# Fitting a nanobody to a peptidyl-prolyl isomerase

The starting design is a 120-residue nanobody that sits with all three of its binding loops, CDR1 to CDR3, against a peptidyl-prolyl cis-trans isomerase. Every structure and effect described here comes from a predictive model, and no binding was measured.

Target: MSEALKVEKYHEGTGAPAQAGKTVRVHYTGTLENGQKFDSSRDRGQPIEFPLGVGYVIKGWDEGIAQLRVGDKAKLTVPSHLGYGAAGVPGVIPGGATLIFDVELVDVG

Starting binder: DVQLVESGGGLVQAGGSLRLSCAASGFTVSGYYMYWGRQAPGKGREWVSGISYVGGNTAYASSVKGRFTISRDNAKNTLYLQMNNLKPEDTALYYCAKVDLGMRDGFAYWGQGTQVTVSS

Predicted complex (target, then binder):
């Protein structure tokens, strides 16, 4: 059985809900299950910007971020088939890895 | 205004070496996962080597491991690929890419590439 995406909001925002087709701005910190950080937009001081729901990002993000509103902070647990699959990202994300993202929806355009 | 400009390609004899450069503007290479890819005539794009900014980890395709070295110079905002012991099968257009992890690989920003031709 494939694992499902888990979305655990831990802070409730008051802004606009995310909408497919809209551009979103998201802060994230990604870690492996062992806690090792592999990337963070906060290290750069700028959120990532992308059109939601159109496959620009891994499927776990398209599905997970679509459940948020501006100001929400959530933990996304992304099984590999909704992330980078068996291939992973060489040198960064092992094949088959479950990914943990701490996300904040900063803006919906 | 992300821009990646590759240079350092050329014609080289088998067994030789080249050092490719990727000058970045519009962002800082030190904050991103960066990689080199290549495309040989009539073939699809092939990932060659990547470098993460977290911990400085590097990775290489099996076909180039032990021969190529990826590095970056944060002061010059430049990514490098040192290619040693070149083989004719290394002939390709080489390009660098900037990736935010979370994005699918097909939407990474790429440069125009620099041609490497290895003669036998």
């Amino acid at each position: 059985m494939s694992e499902a995406l888990k979305v655990e909001k831990y802070h409730e925002g008051t802004g606009a809900p995310a909408q497919a087709g809209k551009t979103v701005r998201v802060h994230y910190t990604g870690t492996l299950e062992n806690g090792q950080k592999f990337d963070s937009s906060r290290d750069r001081g700028q959120p990532i910007e992308f059109p939601l729901g159109v496959g620009y990002v891994i499927k776990g993000w398209d599905e997970g971020i679509a459940q948020l509103r501006v100001g929400d902070k959530a933990k996304l647990t992304v099984p590999s088939h909704l992330g980078y699959g068996a291939a992973g990202v060489p040198g960064v994300i092992p094949g088959g890895a479950t990914l943990i993202f701490d996300v904040e929806l900063v803006d919906v355009g | 205004d992300v821009q990646l400009v590759e240079s350092g390609g050329g014609l080289v004899q088998a067994g030789g070496s080249l050092r490719l450069s990727c000058a970045a503007s519009g962002f800082t290479v030190s904050g991103y996962y960066m990689y080199w890819g290549r495309q040989a005539p009539g073939k699809g794009r092939e990932w060659v080597s990547g470098i993460s900014y977290v911990g400085g980890n590097t990775a290489y395709a099996s076909s180039v491991k032990g021969r190529f070295t990826i590095s970056r110079d944060n002061a010059k905002n430049t990514l490098y690929l040192q290619m040693n012991n070149l083989k004719p099968e290394d002939t390709a257009l080489y390009y660098c890419a900037k990736v935010d992890l979370g994005m699918r690989d097909g939407f990474a920003y790429w440069g125009q590439g620099t041609q490497v031709t290895v003669s036998s």

Numbering runs sequentially along each chain and follows no antibody scheme. CDR1 meets target R44, and CDR2 lies along target K37 to D43. CDR3 reaches among target Y28, F38, I48, Y56 and Y84, while binder Y33 and W47 lean on the target's V89 to V92 loop. Each step is compared with the baseline, the best design so far.

## CDR1 and the CDR3 loop

Step 1. What does G31T do in CDR1?

Prediction: G31T is strongly favored by the calculation and enters the baseline. The backbone hydrogen bond to target R44 remains, and threonine now rests against that arginine. The gain probably comes from covering surface that glycine, with no side chain, leaves bare.

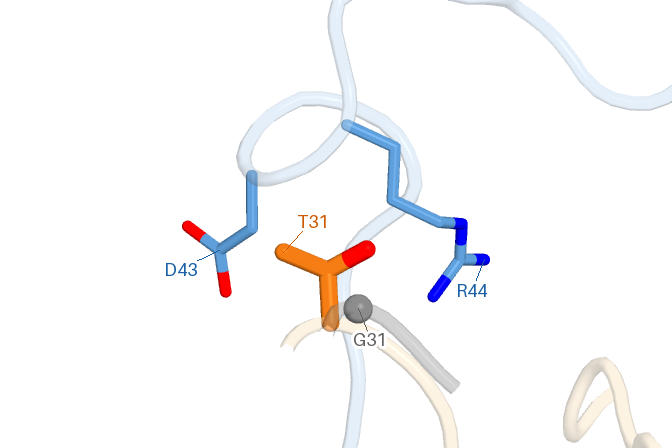
G31T beside target D43 and R44, with the old residue in gray, the new one in orange and the target's residues in blue. Each close-up shows one of several predicted models, with close polar atoms joined by dashes; the discussion ignores those that don't recur across predictions.

Step 2. How does Y33F/R104M fare?

Prediction: The pair is predicted to be very harmful and is dropped. Binder F33 still touches target V89 and V92 but lacks the hydroxyl that bonded to the backbone of target P90. M104 gives up arginine's hydrogen bond to the backbone of target G55, and binder Y32 loses its bond to target R44. These polar contacts may matter, though the two mutations cannot be separated.

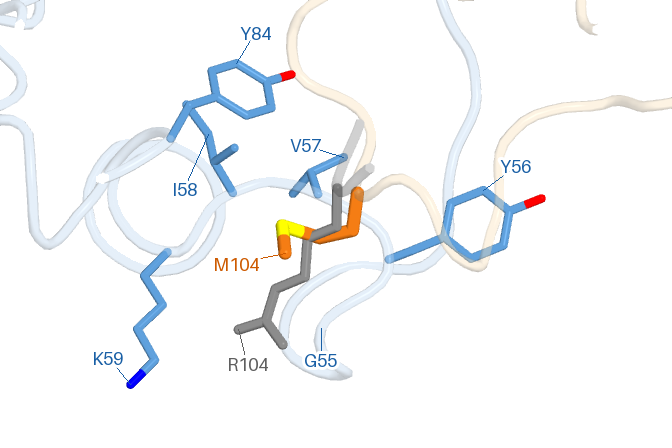
R104M beside target G55, Y56, V57 and I58.

Step 3. What follows from L101I/G102Y/R104Y?

Prediction: This variant is disfavored, so the baseline stands. Y102 reaches target Y28, I48 and W61, but I101 leaves target V89, and Y104 leaves target G55 and I58. Binder D100 also loses its salt bridge with target R44, which suggests that the new contacts come at the cost of the loop's fit.

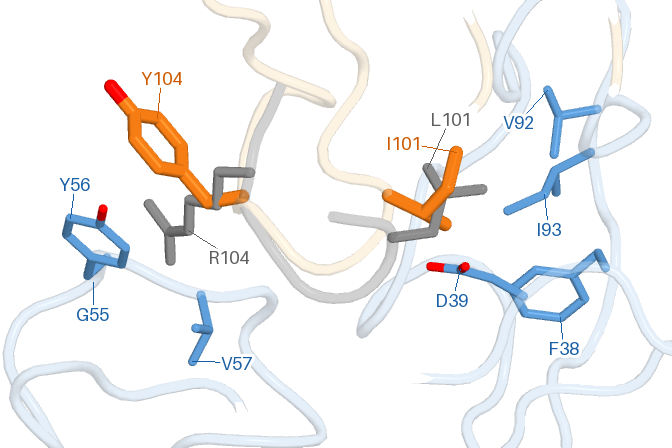
L101I and R104Y with target F38, D39, Y56, V57 and V92.

Step 4. What is the effect of T31Q/Y32T?

Prediction: By the model, this design is much less likely to bind, and it is set aside. Q31 keeps only the backbone bond to target R44, while T32 touches that arginine without tyrosine's hydrogen bond. Binder D100 also ends up near target D39, where the like charges may repel.

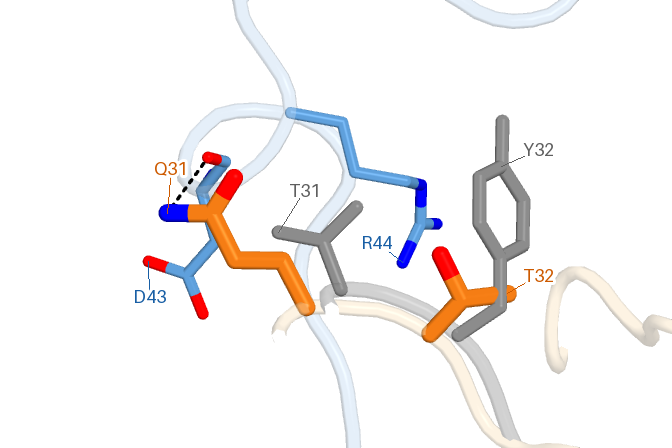
T31Q/Y32T beside target D43 and R44.

## CDR3 and its neighbours in CDR2

Step 5. How does the calculation treat M103Y/F107N?

Prediction: It strongly disfavors the pair, and neither is kept. The old contacts survive, and Y103 and N107 add hydrogen bonds to the backbones of target E49 and Y56, respectively. The contacts do not explain this result, a reminder that extra hydrogen bonds need not improve a design.

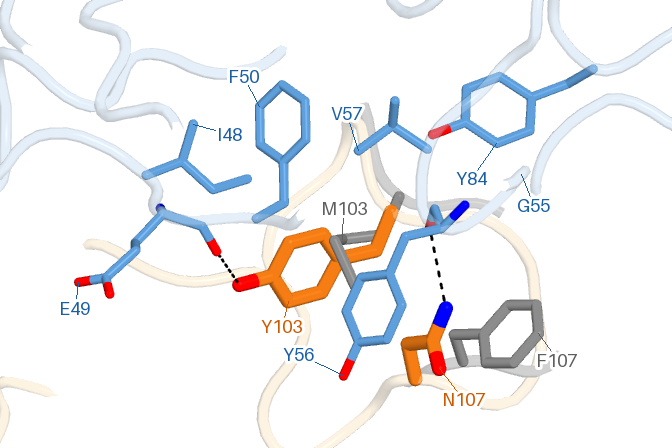
M103Y/F107N with target I48, E49, Y56, V57 and Y84.

Step 6. What happens with L101Y?

Prediction: L101Y is predicted to be very harmful, so leucine stays. Leucine nestles among target F38, D39, V89 and V92, whereas the tyrosine variant cannot be placed reliably. The ring may be too large for this space, but the uncertain structure cannot confirm that.

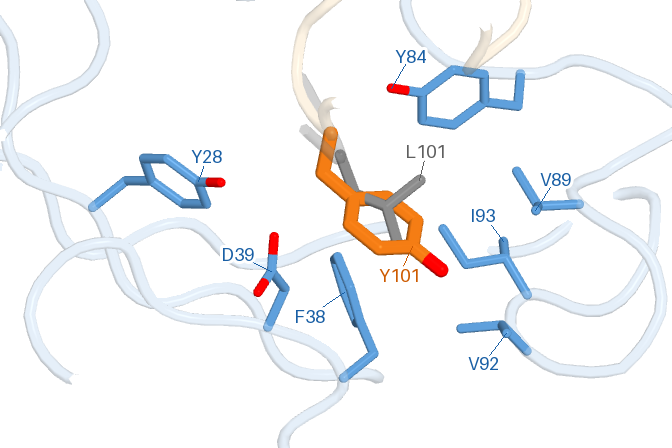
L101Y with target F38, D39, V89 and V92.

Step 7. What does lengthening an acid with D100E do?

Prediction: D100E is predicted to be helpful and is carried forward. Both acids form a salt bridge with target R44 and touch target I48, while binder Y32 loses its hydrogen bond to that arginine. The contacts show no clear reason for the gain.

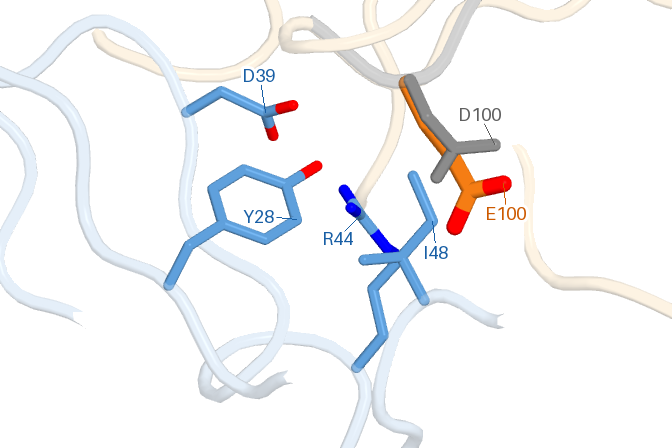
D100E with target Y28, D39, R44 and I48.

Step 8. How does S52N/V99W compare with the baseline?

Prediction: The pair is favored, and both mutations join the baseline. Binder S52 only grazed target V92, whereas N52 rests on it and bonds to the backbone of target F38. W99 meets target Y84 and V89, where valine had no lasting contact. Either added contact could account for the gain.

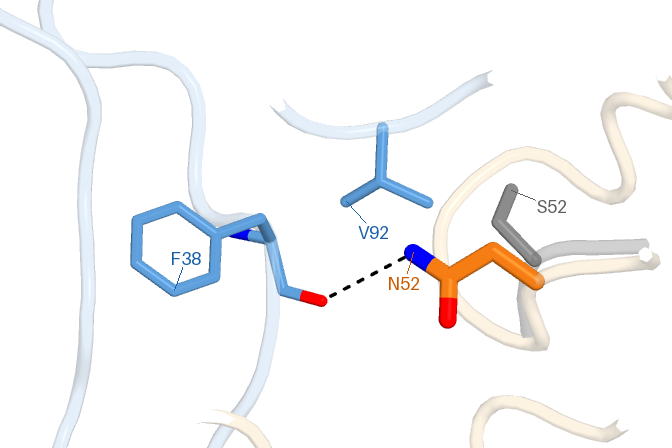
S52N beside target F38 and V92.

Step 9. What comes of M103L?

Prediction: M103L is predicted to be harmless but brings no gain, so the baseline keeps methionine. Leucine touches target I48 and Y56 just as methionine does, and the backbone bond to target Y84 holds. Either hydrophobic chain seems to suit this patch.

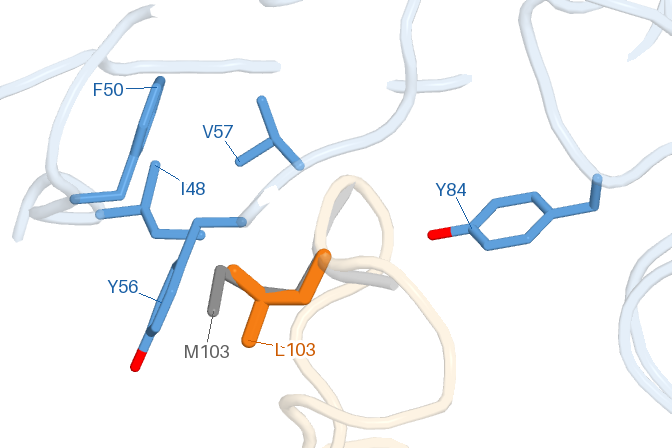
M103L with target I48, Y56 and Y84.

## The pocket at target Y28 and W61

Step 10. What does G102P/G106E change?

Prediction: The variant is about as likely to bind by the model, and is not adopted. Proline gains contact with target Y28, I48 and W61 and keeps the backbone bond to target I58. The bond to target Y84 passes from binder position 102 to L101. Position 106 makes no lasting target contact before or after.

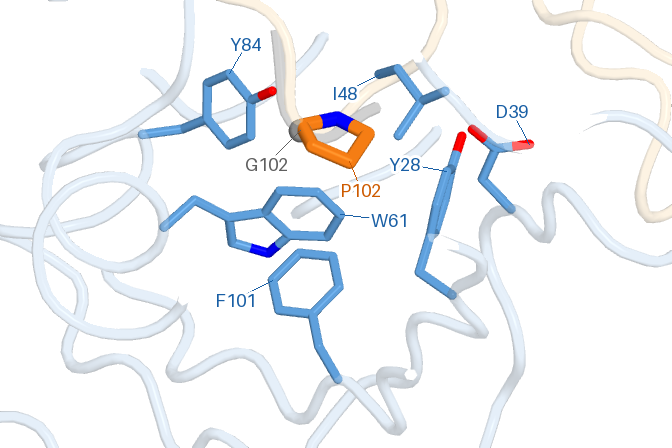
G102P among target Y28, I48, W61 and Y84.

Step 11. And G102N at the same position?

Prediction: G102N is strongly disfavored and is discarded. The backbone bond to target I58 disappears, and binder R104 no longer lies against target Y56 and I58. A polar amide is probably a poor match for this largely hydrophobic pocket.

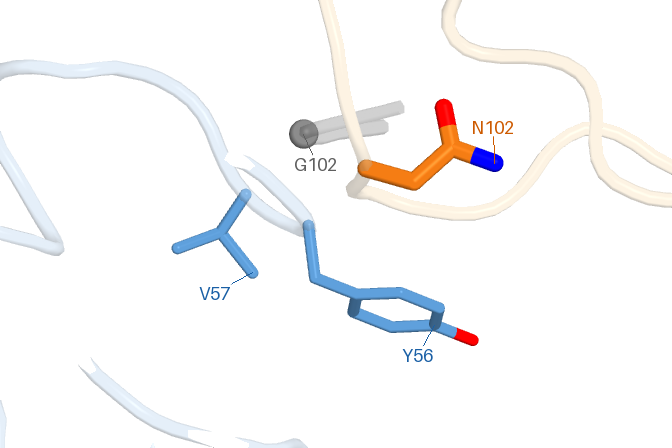
G102N near target Y56 and V57, with the old binder laid onto the new pose.

Step 12. How does E100R/G102I fare?

Prediction: The pair is predicted to be very harmful, leaving the baseline unchanged. Reversing the charge at binder position 100 removes the salt bridge with target R44. I102 reaches target I58, W61 and F101, but binder L101 loses its hold on target F38 and V92. Lost charge pairing, crowding or both may be responsible.

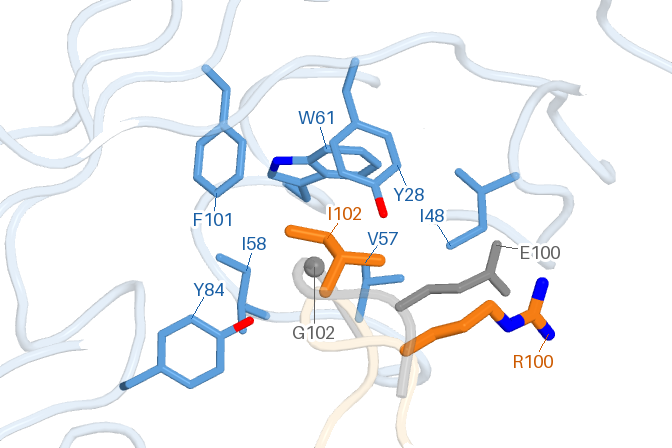
E100R/G102I with target I48, I58, W61 and F101.

Step 13. What results from the binder mutations G55N/G102P/M103L?

Prediction: This design is more likely to bind, by the model, and becomes the baseline. P102 again settles against target Y28, I48 and W61, L103 keeps target I48 but leaves Y56, and N55 only brushes target Q36. Binder N52 shifts its hydrogen bond from the backbone of target F38 to that of target G91. Proline and leucine brought no gain in steps 10 and 9, and G55N is untested alone, so the credit belongs to the combination.

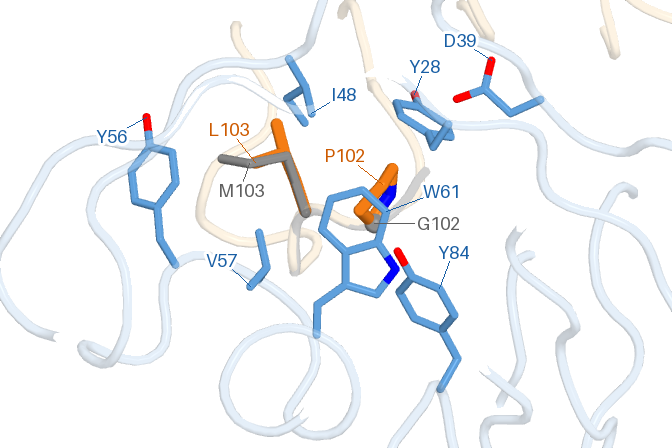
G102P and M103L with target Y28, I48, Y56 and W61.

Step 14. What is expected of L101K/P102I?

Prediction: The calculation strongly disfavors it, and both mutations are dropped. K101 loses leucine's contacts with target F38 and V89, along with its backbone hydrogen bonds. I102 extends to target F101, while binder E100 loses its salt bridge with target R44. A charge in a hydrophobic patch and a branched chain in the pocket could each displace the loop.

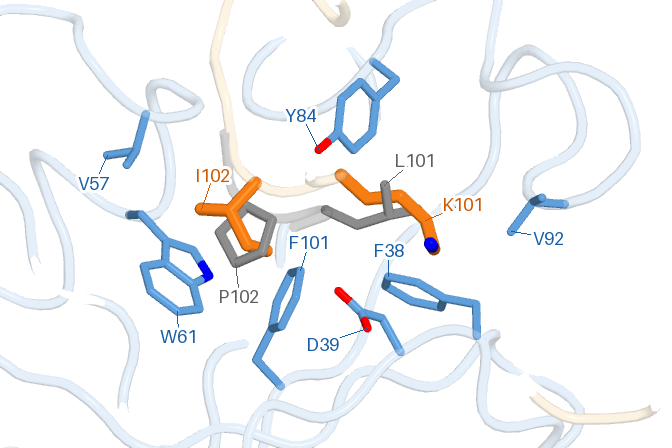
L101K/P102I with target F38, D39, W61, V92 and F101.

## The pocket and its rim

Step 15. What does E100D/F107Y do?

Prediction: The pair is predicted to be harmless, with no advantage, and the baseline stands. D100 keeps the salt bridge with target R44, and Y107 lies on target Y56 as phenylalanine did. The preference for glutamate in step 7 may therefore depend on the surrounding sequence.

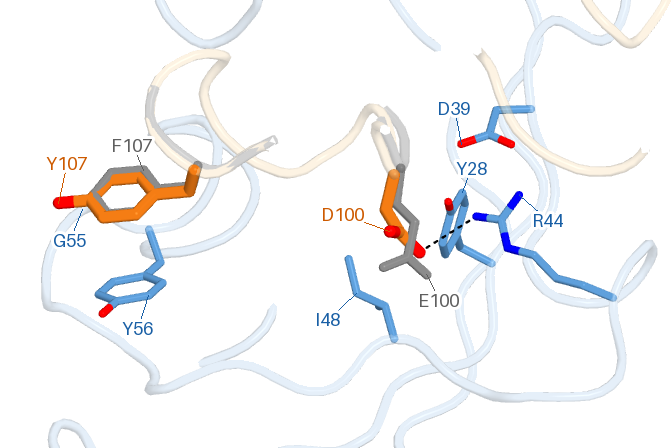
E100D/F107Y with target R44, I48 and Y56.

Step 16. How does T31Y compare?

Prediction: T31Y is neither favored nor disfavored, so threonine remains. Tyrosine keeps the backbone bond to target R44 and leans on that arginine, whereas threonine in this baseline leans on target D43. Contact with either helix residue appears to serve.

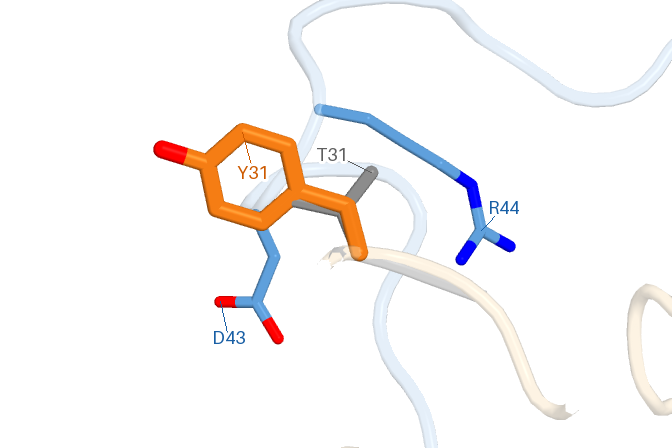
T31Y beside target D43 and R44.

Step 17. What follows from P102L?

Prediction: P102L is predicted to be harmful and is not kept. Leucine adds side-chain contact with target I58 and F101, but binder E100 loses target R44 and I48, and binder W99 loses target Y84. As in steps 3 and 14, a larger residue here accompanies a broken salt bridge, suggesting that it pushes its neighbours out of place.

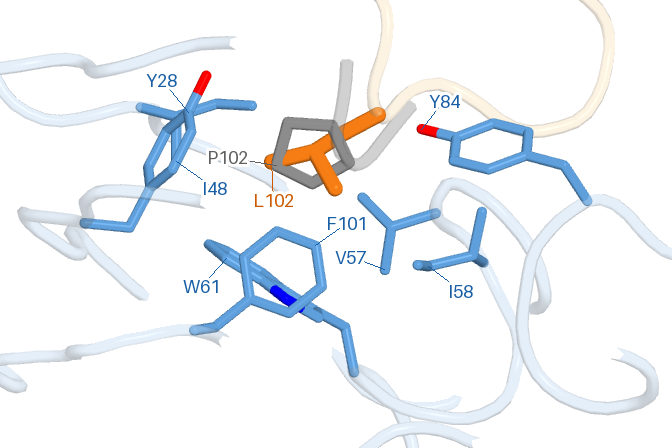
P102L among target Y28, I48, I58, W61 and F101.

Step 18. What does removing a side chain with L101G do?

Prediction: L101G is predicted to be harmless, though without a gain it is not adopted. The contacts with target F38 and V89 vanish, but the backbone still bonds to target D39 and trades target Y84 for Y28. Backbone bonding may matter more here than leucine's bulk.

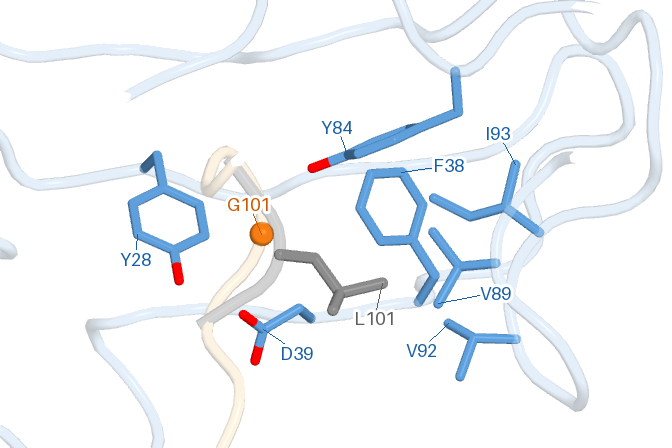
L101G with target Y28, F38, D39, Y84 and V89.

Step 19. What is the effect of Y32L/Y53E/W99Y?

Prediction: The variant is much less likely to bind, by the model, and is discarded. In the baseline, Y32 rests on target R44, W99 meets target Y84 and V89, and Y53 hydrogen-bonds to target D39, S40 and D43. The variant has no reliable placement to compare. E53 might be repelled by the target's aspartates, but no mutation can be blamed alone.

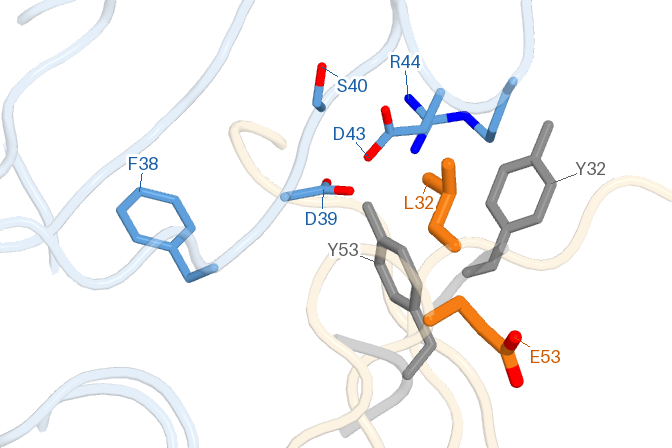
Y32L and Y53E with target D39, S40, D43 and R44.

## The whole interface

The best design is the one from step 13, carrying G31T/S52N/G55N/V99W/D100E/G102P/M103L. The calculation strongly favors it over the start and models its interface with confidence.

Final binder: DVQLVESGGGLVQAGGSLRLSCAASGFTVSTYYMYWGRQAPGKGREWVSGINYVNGNTAYASSVKGRFTISRDNAKNTLYLQMNNLKPEDTALYYCAKWELPLRDGFAYWGQGTQVTVSS

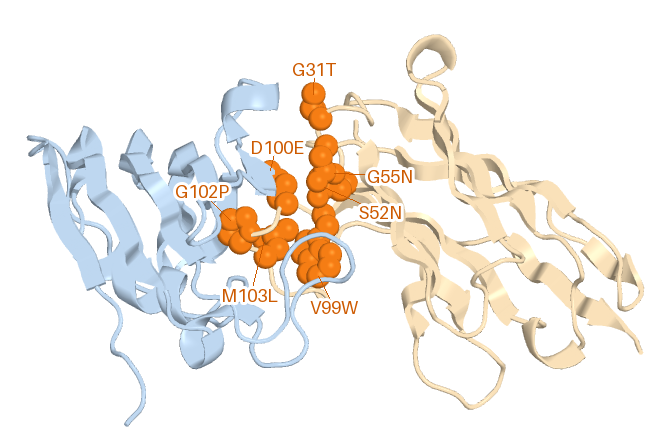
The final complex, with the target in pale blue, the binder in pale orange and side chains that differ from the start as orange spheres.

The predictions favor a CDR3 whose backbone bonds to target D39, Y56, I58 and Y84. Within that loop they favor an acid at 100 facing target R44, a compact proline or glycine at 102, and leucine or methionine at 103 against target I48. The best design also holds R104 and an aromatic ring at 107 beside target Y56, and it gains from N52 and W99 as a pair.

Around the rim, the predictions favor threonine or tyrosine at binder position 31. They also support keeping the tyrosines at 32, 33 and 53, although these were changed only in combinations.

The changes to avoid, by the model, are asparagine or a bulky residue at 102, tyrosine at 101, and probably a positive charge at 100 or 101. Filling the pocket more deeply does not appear to pay when it costs the loop its salt bridge or backbone hydrogen bonds.